# Fitting a minibinder to a YchJ-like protein

The surface to picture is an exposed strand edge on the target, a neighboring patch of helices, and the loops around them. It belongs to a YchJ-like middle NTF2-like domain-containing protein from Parachlamydia, and a 65-residue minibinder covered it mainly with its first strand and second helix.

The target sequence: MAIFCPCDTGKLYEDCCQNLHNGAFPENALALMRSRYSAYALQLAAYIIRTTHLKNPHYDQDHRRWTREILCFCQNTIFHKLEILDFIDGEDEAYVTFDAHLIQDKQPLDLIEKSHFEKVNRQWLYRDACHITHS

The starting binder: QIEVYSIIRVRSARRARALLIVLAEHGIEAEYRKDGEDHNIFLASPFMSVMVRIQIDLRAELARQ

Backbone model:
């Protein structure tokens, strides 16, 4: 049964994020960011871990603990909608600003972030967040 | 004043209060501002990774309230 991709592109999962979750490299940081969003929605904790840059301040060397924490978050969250507000592409670094519309305990929870991505050995990885506003 | 890296927006004072408590317990600086029905929490840290880290404690705090 075909499903729409949770990353909110309007495409079927098999035409959008499925290949990335199965090992293909995203073409750019925006594709990586969307694939991580759909990975959260599909509870694919290993994908979140392997696409996180080792220097990310929240990188956890204890992958078993990190997996349990990821799954707890996923299982308490509906990934309702994803809006891309800005995308600054680059050769080795890129930035995606988004507004994620989540639901926890039947309550809306929106998150806005400017995410920073780095390419390491031809693979885009989530590096950290950036300062999003000045004042 | 903190440098803002992420914004969490919730529609419940109870949930905003629980978030602020748990963020403080994890040493994450946050500022709170209510704008109409929105309870905005401004973080000096990446949000999605923060939510992963705090989710267990957030659930416990909400249960206590």
């Amino acid at each position: 049964m075909a499903i729409f991709c949770p990353c909110d592109t309007g495409k079927l999962y098999e035409d959008c994020c499925q290949n990335l979750h199965n090992g293909a490299f995203p073409e750019n940081a925006l594709a990586l960011m969307r694939s991580r969003y759909s990975a959260y929605a599909l509870q694919l904790a290993a994908y979140i871990i392997r696409t996180t840059h080792l220097k990310n301040p929240h990188y956890d060397q204890d992958h078993r603990r990190w997996t349990r924490e990821i799954l707890c978050f996923c299982q308490n969250t509906i990934f309702h909608k994803l809006e891309i507000l800005d995308f600054i592409d680059g050769e080795d670094e890129a930035y995606v600003t988004f507004d994620a519309h989540l639901i926890q305990d039947k309550q809306p929870l929106d998150l806005i972030e400017k995410s920073h991505f780095e390419k390491v050995n031809r693979q885009w990885l989530y590096r950290d967040a950036c300062h999003i506003t000045h004042s | 004043q903190i440098e803002v890296y992420s914004i969490i927006r919730v529609r419940s004072a109870r949930r905003a209060r629980a978030l602020l408590i748990v963020l403080a317990e994890h040493g994450i600086e946050a500022e709170y501002r209510k704008d109409g029905e929105d309870h905005n929490i401004f973080l000096a840290s990446p949000f999605m990774s923060v939510m992963v880290r705090i989710q267990i404690d957030l659930r416990a705090e909400l249960a206590r309230q």

Every structure and change in binding here was computed, and none was measured in the lab. Each mutant was built on the baseline, the best design up to that point, and compared with it. Substituted residues are always the binder's, and the partners they touch are the target's.

## The strand edge and its surroundings

We begin with R9→K, in the binder's first strand, where arginine formed a backbone hydrogen bond with target D110. Predicted binding was essentially unchanged, and the baseline stood. Lysine kept that bond and also rested against D110, so the pairing probably depended little on which basic side chain was present.

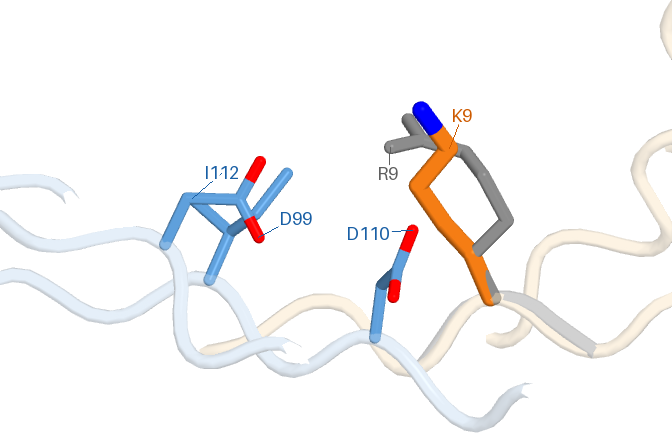
R9→K, with the old side chain in gray, the new one in orange, and target D99, D110 and I112 in blue. Dashes in these pictures mark polar contacts in a single prediction; the description keeps to bonds found in a majority of the models.

The next mutant combined R15→V and V52→A. In the first helix, R15 hydrogen-bonded to target Q104 and formed a salt bridge with D105; in the second, V52 nestled against Y40, E69, I70 and F73. The predicted effect was neutral, and neither was kept. Valine had no lasting partner, while alanine still reached I70 and F73. The lost contacts were apparently dispensable.

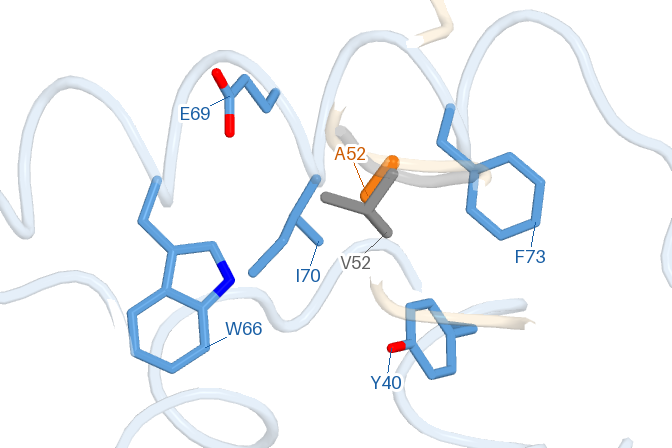
V52→A beside target Y40, E69, I70 and F73.

L62→R replaced a leucine near the second helix's end that only grazed target D105. This was an equivalent predicted binder, so leucine stayed. Arginine gained a hydrogen bond to Q104 and a salt bridge with D105, perhaps worth little where water competes for such partners.

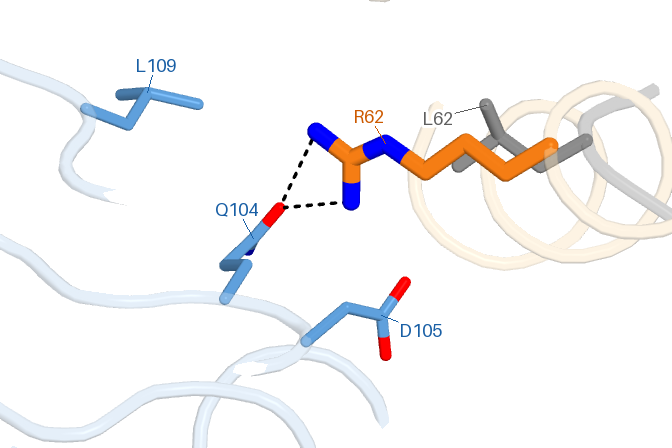
L62→R with target Q104, D105 and L109.

## Around the start of the second helix

P46→Y came with I56→M. The loop proline lay against target H58 and A129, and the second-helix isoleucine against C72. Predicted binding held level, and the pair was set aside. Tyrosine extended its reach to P57 and D128, while methionine stayed on C72. Simply covering more surface seemed insufficient.

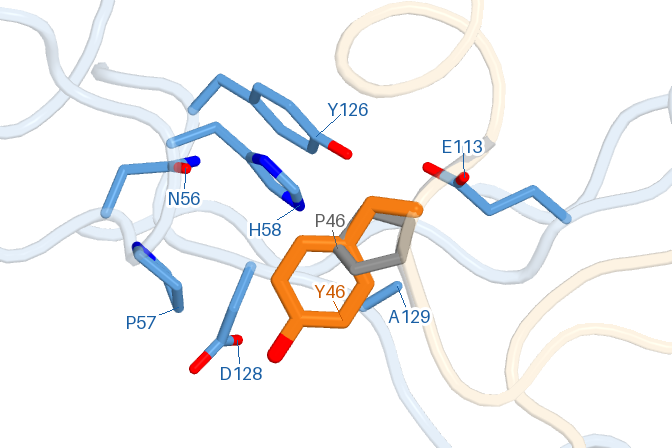
P46→Y among target P57, H58, D128 and A129.

S49→Q and I56→E changed second-helix residues that touched target H58 and C72, respectively. Together they were predicted to improve binding, and this mutant became the baseline. Glutamine retained H58 and hydrogen-bonded to N56 and Y126, whereas glutamate hardly met C72. The longer polar reach at position 49 is a plausible cause, though neither substitution was tested alone.

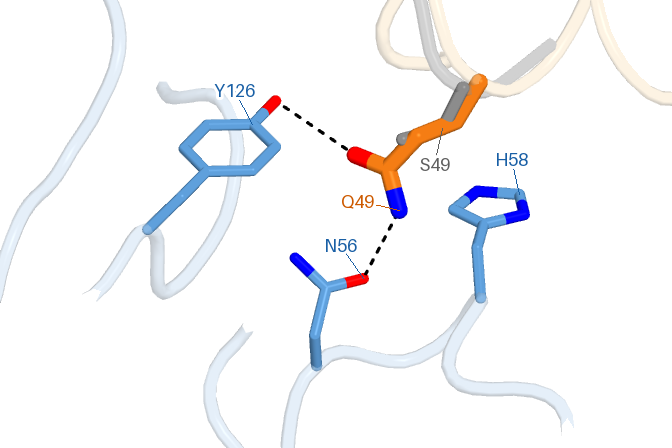
S49→Q with target N56, H58 and Y126.

Then came Y5→K and P46→Q. The first-strand tyrosine lay along target A129, C130 and H131, and the proline still met H58 and A129. Predicted binding was stronger, and both were carried forward. Lysine formed a salt bridge with D128, and glutamine hydrogen-bonded to N56, Y126 and D128, although binder Q49 gave up its bond to N56. Polar partners probably suited this acidic spot, but the credit belongs to the pair.

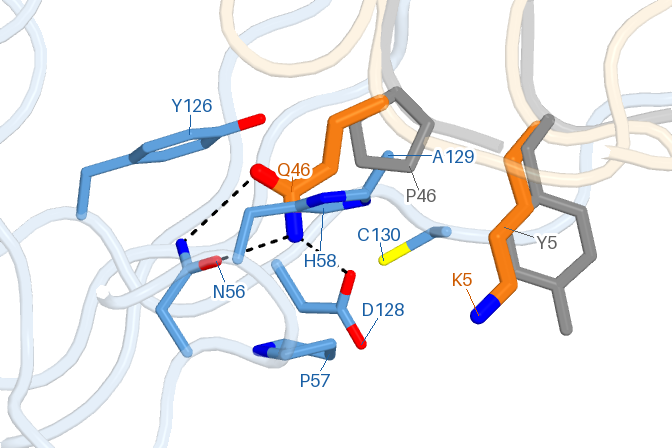
P46→Q and Y5→K near target N56, Y126, D128, A129 and C130.

## Across the strands and the helical patch

I8→N and R11→V altered a first-strand isoleucine that brushed target L109 and D110, and a loop arginine resting on P108. The combination was computed to be unfavorable and was dropped. Asparagine bonded to the backbone of D110, and valine touched Q107 and P108. These contacts do not explain the decline, though asparagine generally favors strands less than isoleucine does.

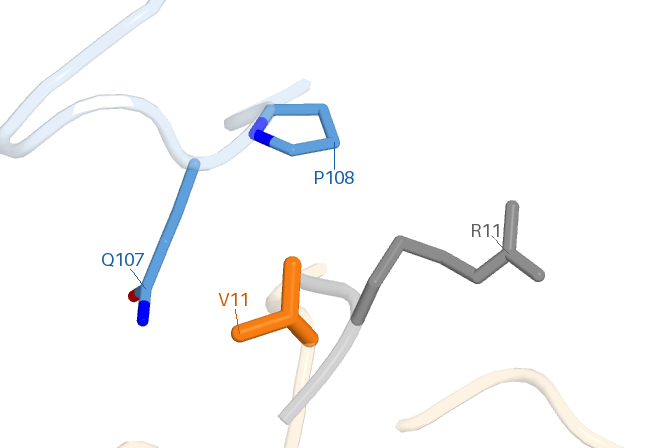
R11→V beside target Q107 and P108.

E3→Y was paired with Q49→Y. Near the binder's N terminus, E3 touched target H131, while Q49 now hydrogen-bonded to Y40 and leaned on H58 and Y126. This was a poorer predicted binder, so the baseline remained. Binder Y3 still met H131, but Y49 held only H58. Losing glutamine's hydrogen bond and its fit against Y126 seems the likelier cause.

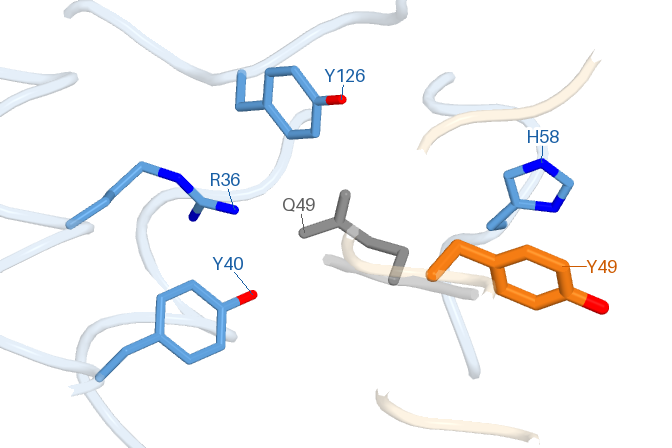
Q49→Y with target R36, Y40, H58 and Y126.

Consider next R33→P with V52→F. From the second strand, R33 hydrogen-bonded to the backbone of target S135, and V52 sat against E69, I70 and F73. Predicted binding was far weaker, and both were discarded. Phenylalanine kept valine's neighbors, but proline had no stable contact. Proline may have disturbed the binder's sheet as well as removing the bond, although crowding by phenylalanine cannot be excluded.

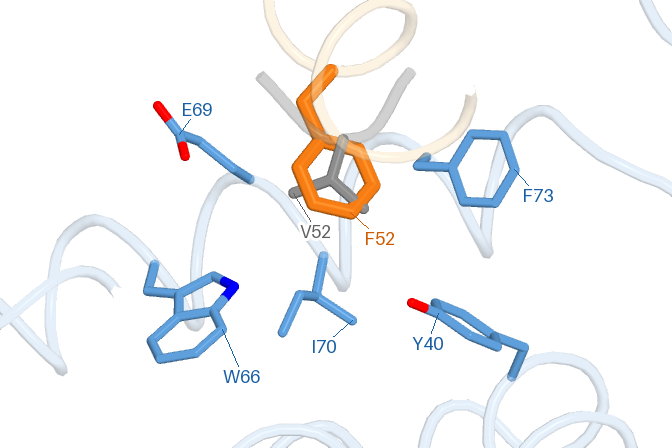
V52→F among target W66, E69, I70 and F73.

M48→F and Q55→L both lay in the second helix. Methionine contacted target Y37, Y40, F73 and F79; glutamine touched C72, F73 and N76 and hydrogen-bonded to Q104. The predicted effect was negligible, and neither was adopted. Phenylalanine exchanged F79 for F98 and L111, while leucine retained only C72 and F73. The aromatic pocket seemed to accept either hydrophobic residue, unless a gain masked a loss.

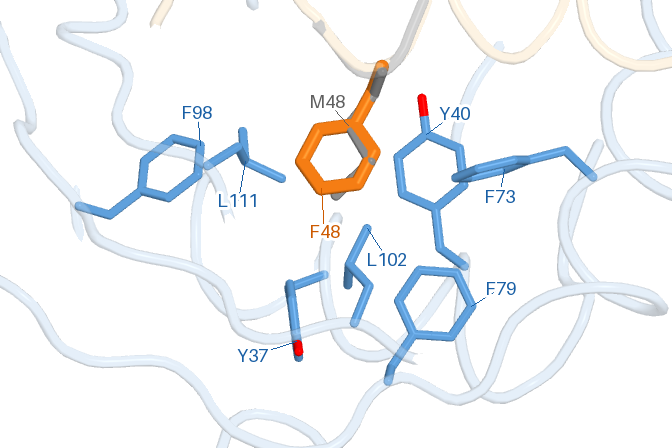
M48→F with target Y37, Y40, F73, F79, F98 and L111.

I8→K and R33→E revisited the isoleucine skimming target L109 and D110 and the arginine bonded to S135. The predicted effect was strongly negative, and the baseline stood. Lysine scarcely reached D110, and glutamate found no steady partner. Both mutants lacking R33 thus fared very poorly, suggesting that its hydrogen bond mattered. Yet both lacking I8 also declined, and neither position was changed alone.

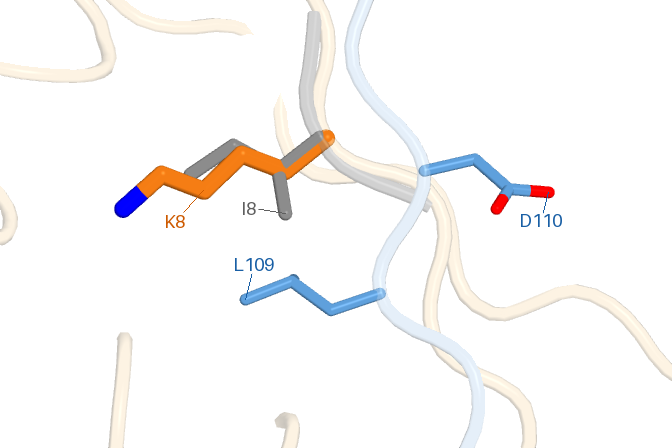
I8→K beside target L109 and D110.

## The polar patch and the nearby leucines

K5→R accompanied Q55→M. Lysine paired with target D128 and touched A129 and C130, while glutamine bonded to Q104 beside C72, F73 and N76. Predicted binding stayed about the same, and neither was retained. Arginine preserved the salt bridge, and methionine kept glutamine's neighbors without the hydrogen bond. Similar charge at one site and similar size at the other probably sufficed.

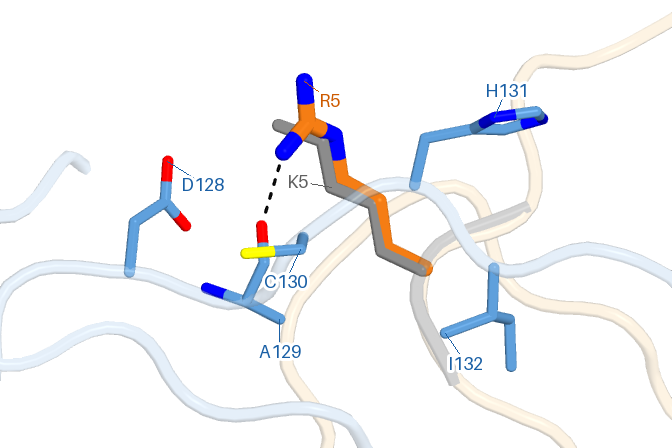
K5→R near target D128, A129 and C130.

Q46→S shortened the loop residue that hydrogen-bonded to target N56, Y126 and D128. It was computed to be neutral, so glutamine remained. Serine bonded to E113 and Y126, and binder Q49 regained target N56. The polar network seemingly compensated by rearranging.

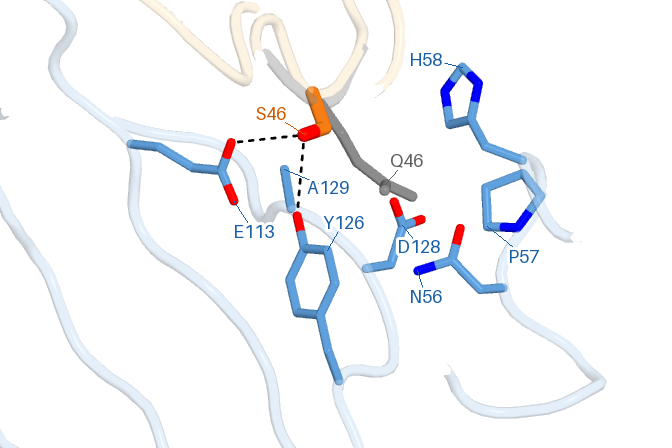
Q46→S with target N56, E113, Y126 and D128.

F47→A removed a ring at the start of the second helix, where phenylalanine touched target L102, L109 and L111 and its backbone bonded to E113. The substitution was computed to be favorable and entered the baseline. Alanine kept L111 and the backbone bond. Binder I8 and M48 now met target L111, and binder I7 settled against target I112, although binder K5 and R9 lost their salt bridges. Less bulk may have let the surrounding residues seat more closely.

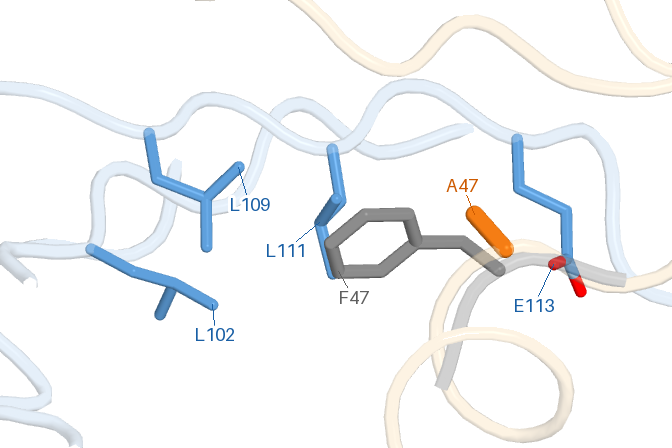
F47→A among target L102, L109, L111 and E113.

## The charged rim of the helical patch

E3→Q and V52→R replaced the glutamate on target H131 and the valine against E69, I70 and F73. This mutant was a comparable predicted binder and was not carried forward. Glutamine only brushed H131, while arginine touched W66, formed a salt bridge with E69 and bonded to the backbone of H58. New polar contacts may have balanced the lost hydrophobic ones.

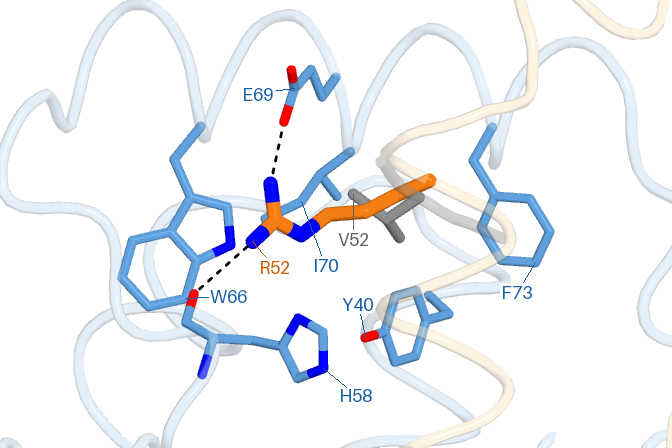
V52→R with target H58, W66, E69, I70 and F73.

E56→F exchanged a second-helix glutamate, by now salt-bridged to target R68, for an aromatic residue. Predicted binding hardly moved, and glutamate stayed. Phenylalanine merely grazed C72, suggesting that this position contributed little even with the salt bridge.

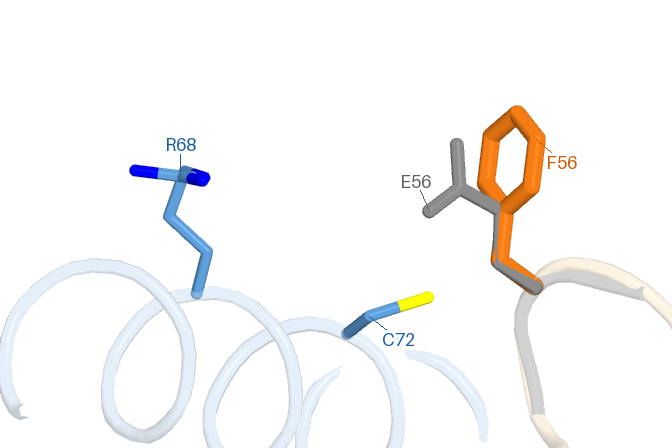
E56→F beside target R68 and C72.

## The interface as a whole

The best design carried Y5→K, P46→Q, F47→A, S49→Q and I56→E. It was a far better predicted binder than the start, with a confidently modelled interface.

Its sequence: QIEVKSIIRVRSARRARALLIVLAEHGIEAEYRKDGEDHNIFLASQAMQVMVRIQEDLRAELARQ

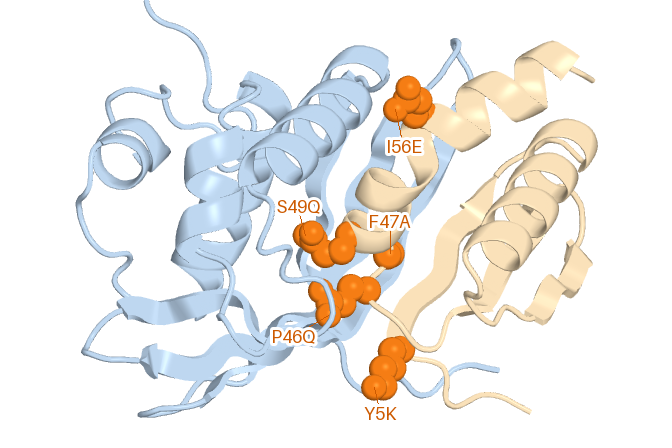
The final complex, with the target in pale blue, the binder in pale orange, and side chains that differ from the start as orange spheres.

So what does this target want? The predictions favored a binder whose backbone at positions 4, 7 and 9 paired with target I132, I112 and D110, and whose helix laid hydrophobic residues at 48 and 51 against target F73 and L111. They preferred small alanine to phenylalanine at 47, the only gain traced to a single substitution. They also favored hydrogen-bonding side chains near target Y126, with glutamine at 49 and glutamine or serine at 46, alongside a basic residue at 5.

Binder positions 55, 56 and 62 tolerated the alternatives tried, and 52 accepted alanine or arginine. Since the unfavorable substitutions all came in pairs, the warnings are tentative, particularly those against tyrosine at 3, valine at 11 and phenylalanine at 52. On balance, the predictions favored avoiding tyrosine at 49, leaving isoleucine at 8 and, above all, keeping arginine at 33 within reach of the target's C terminus.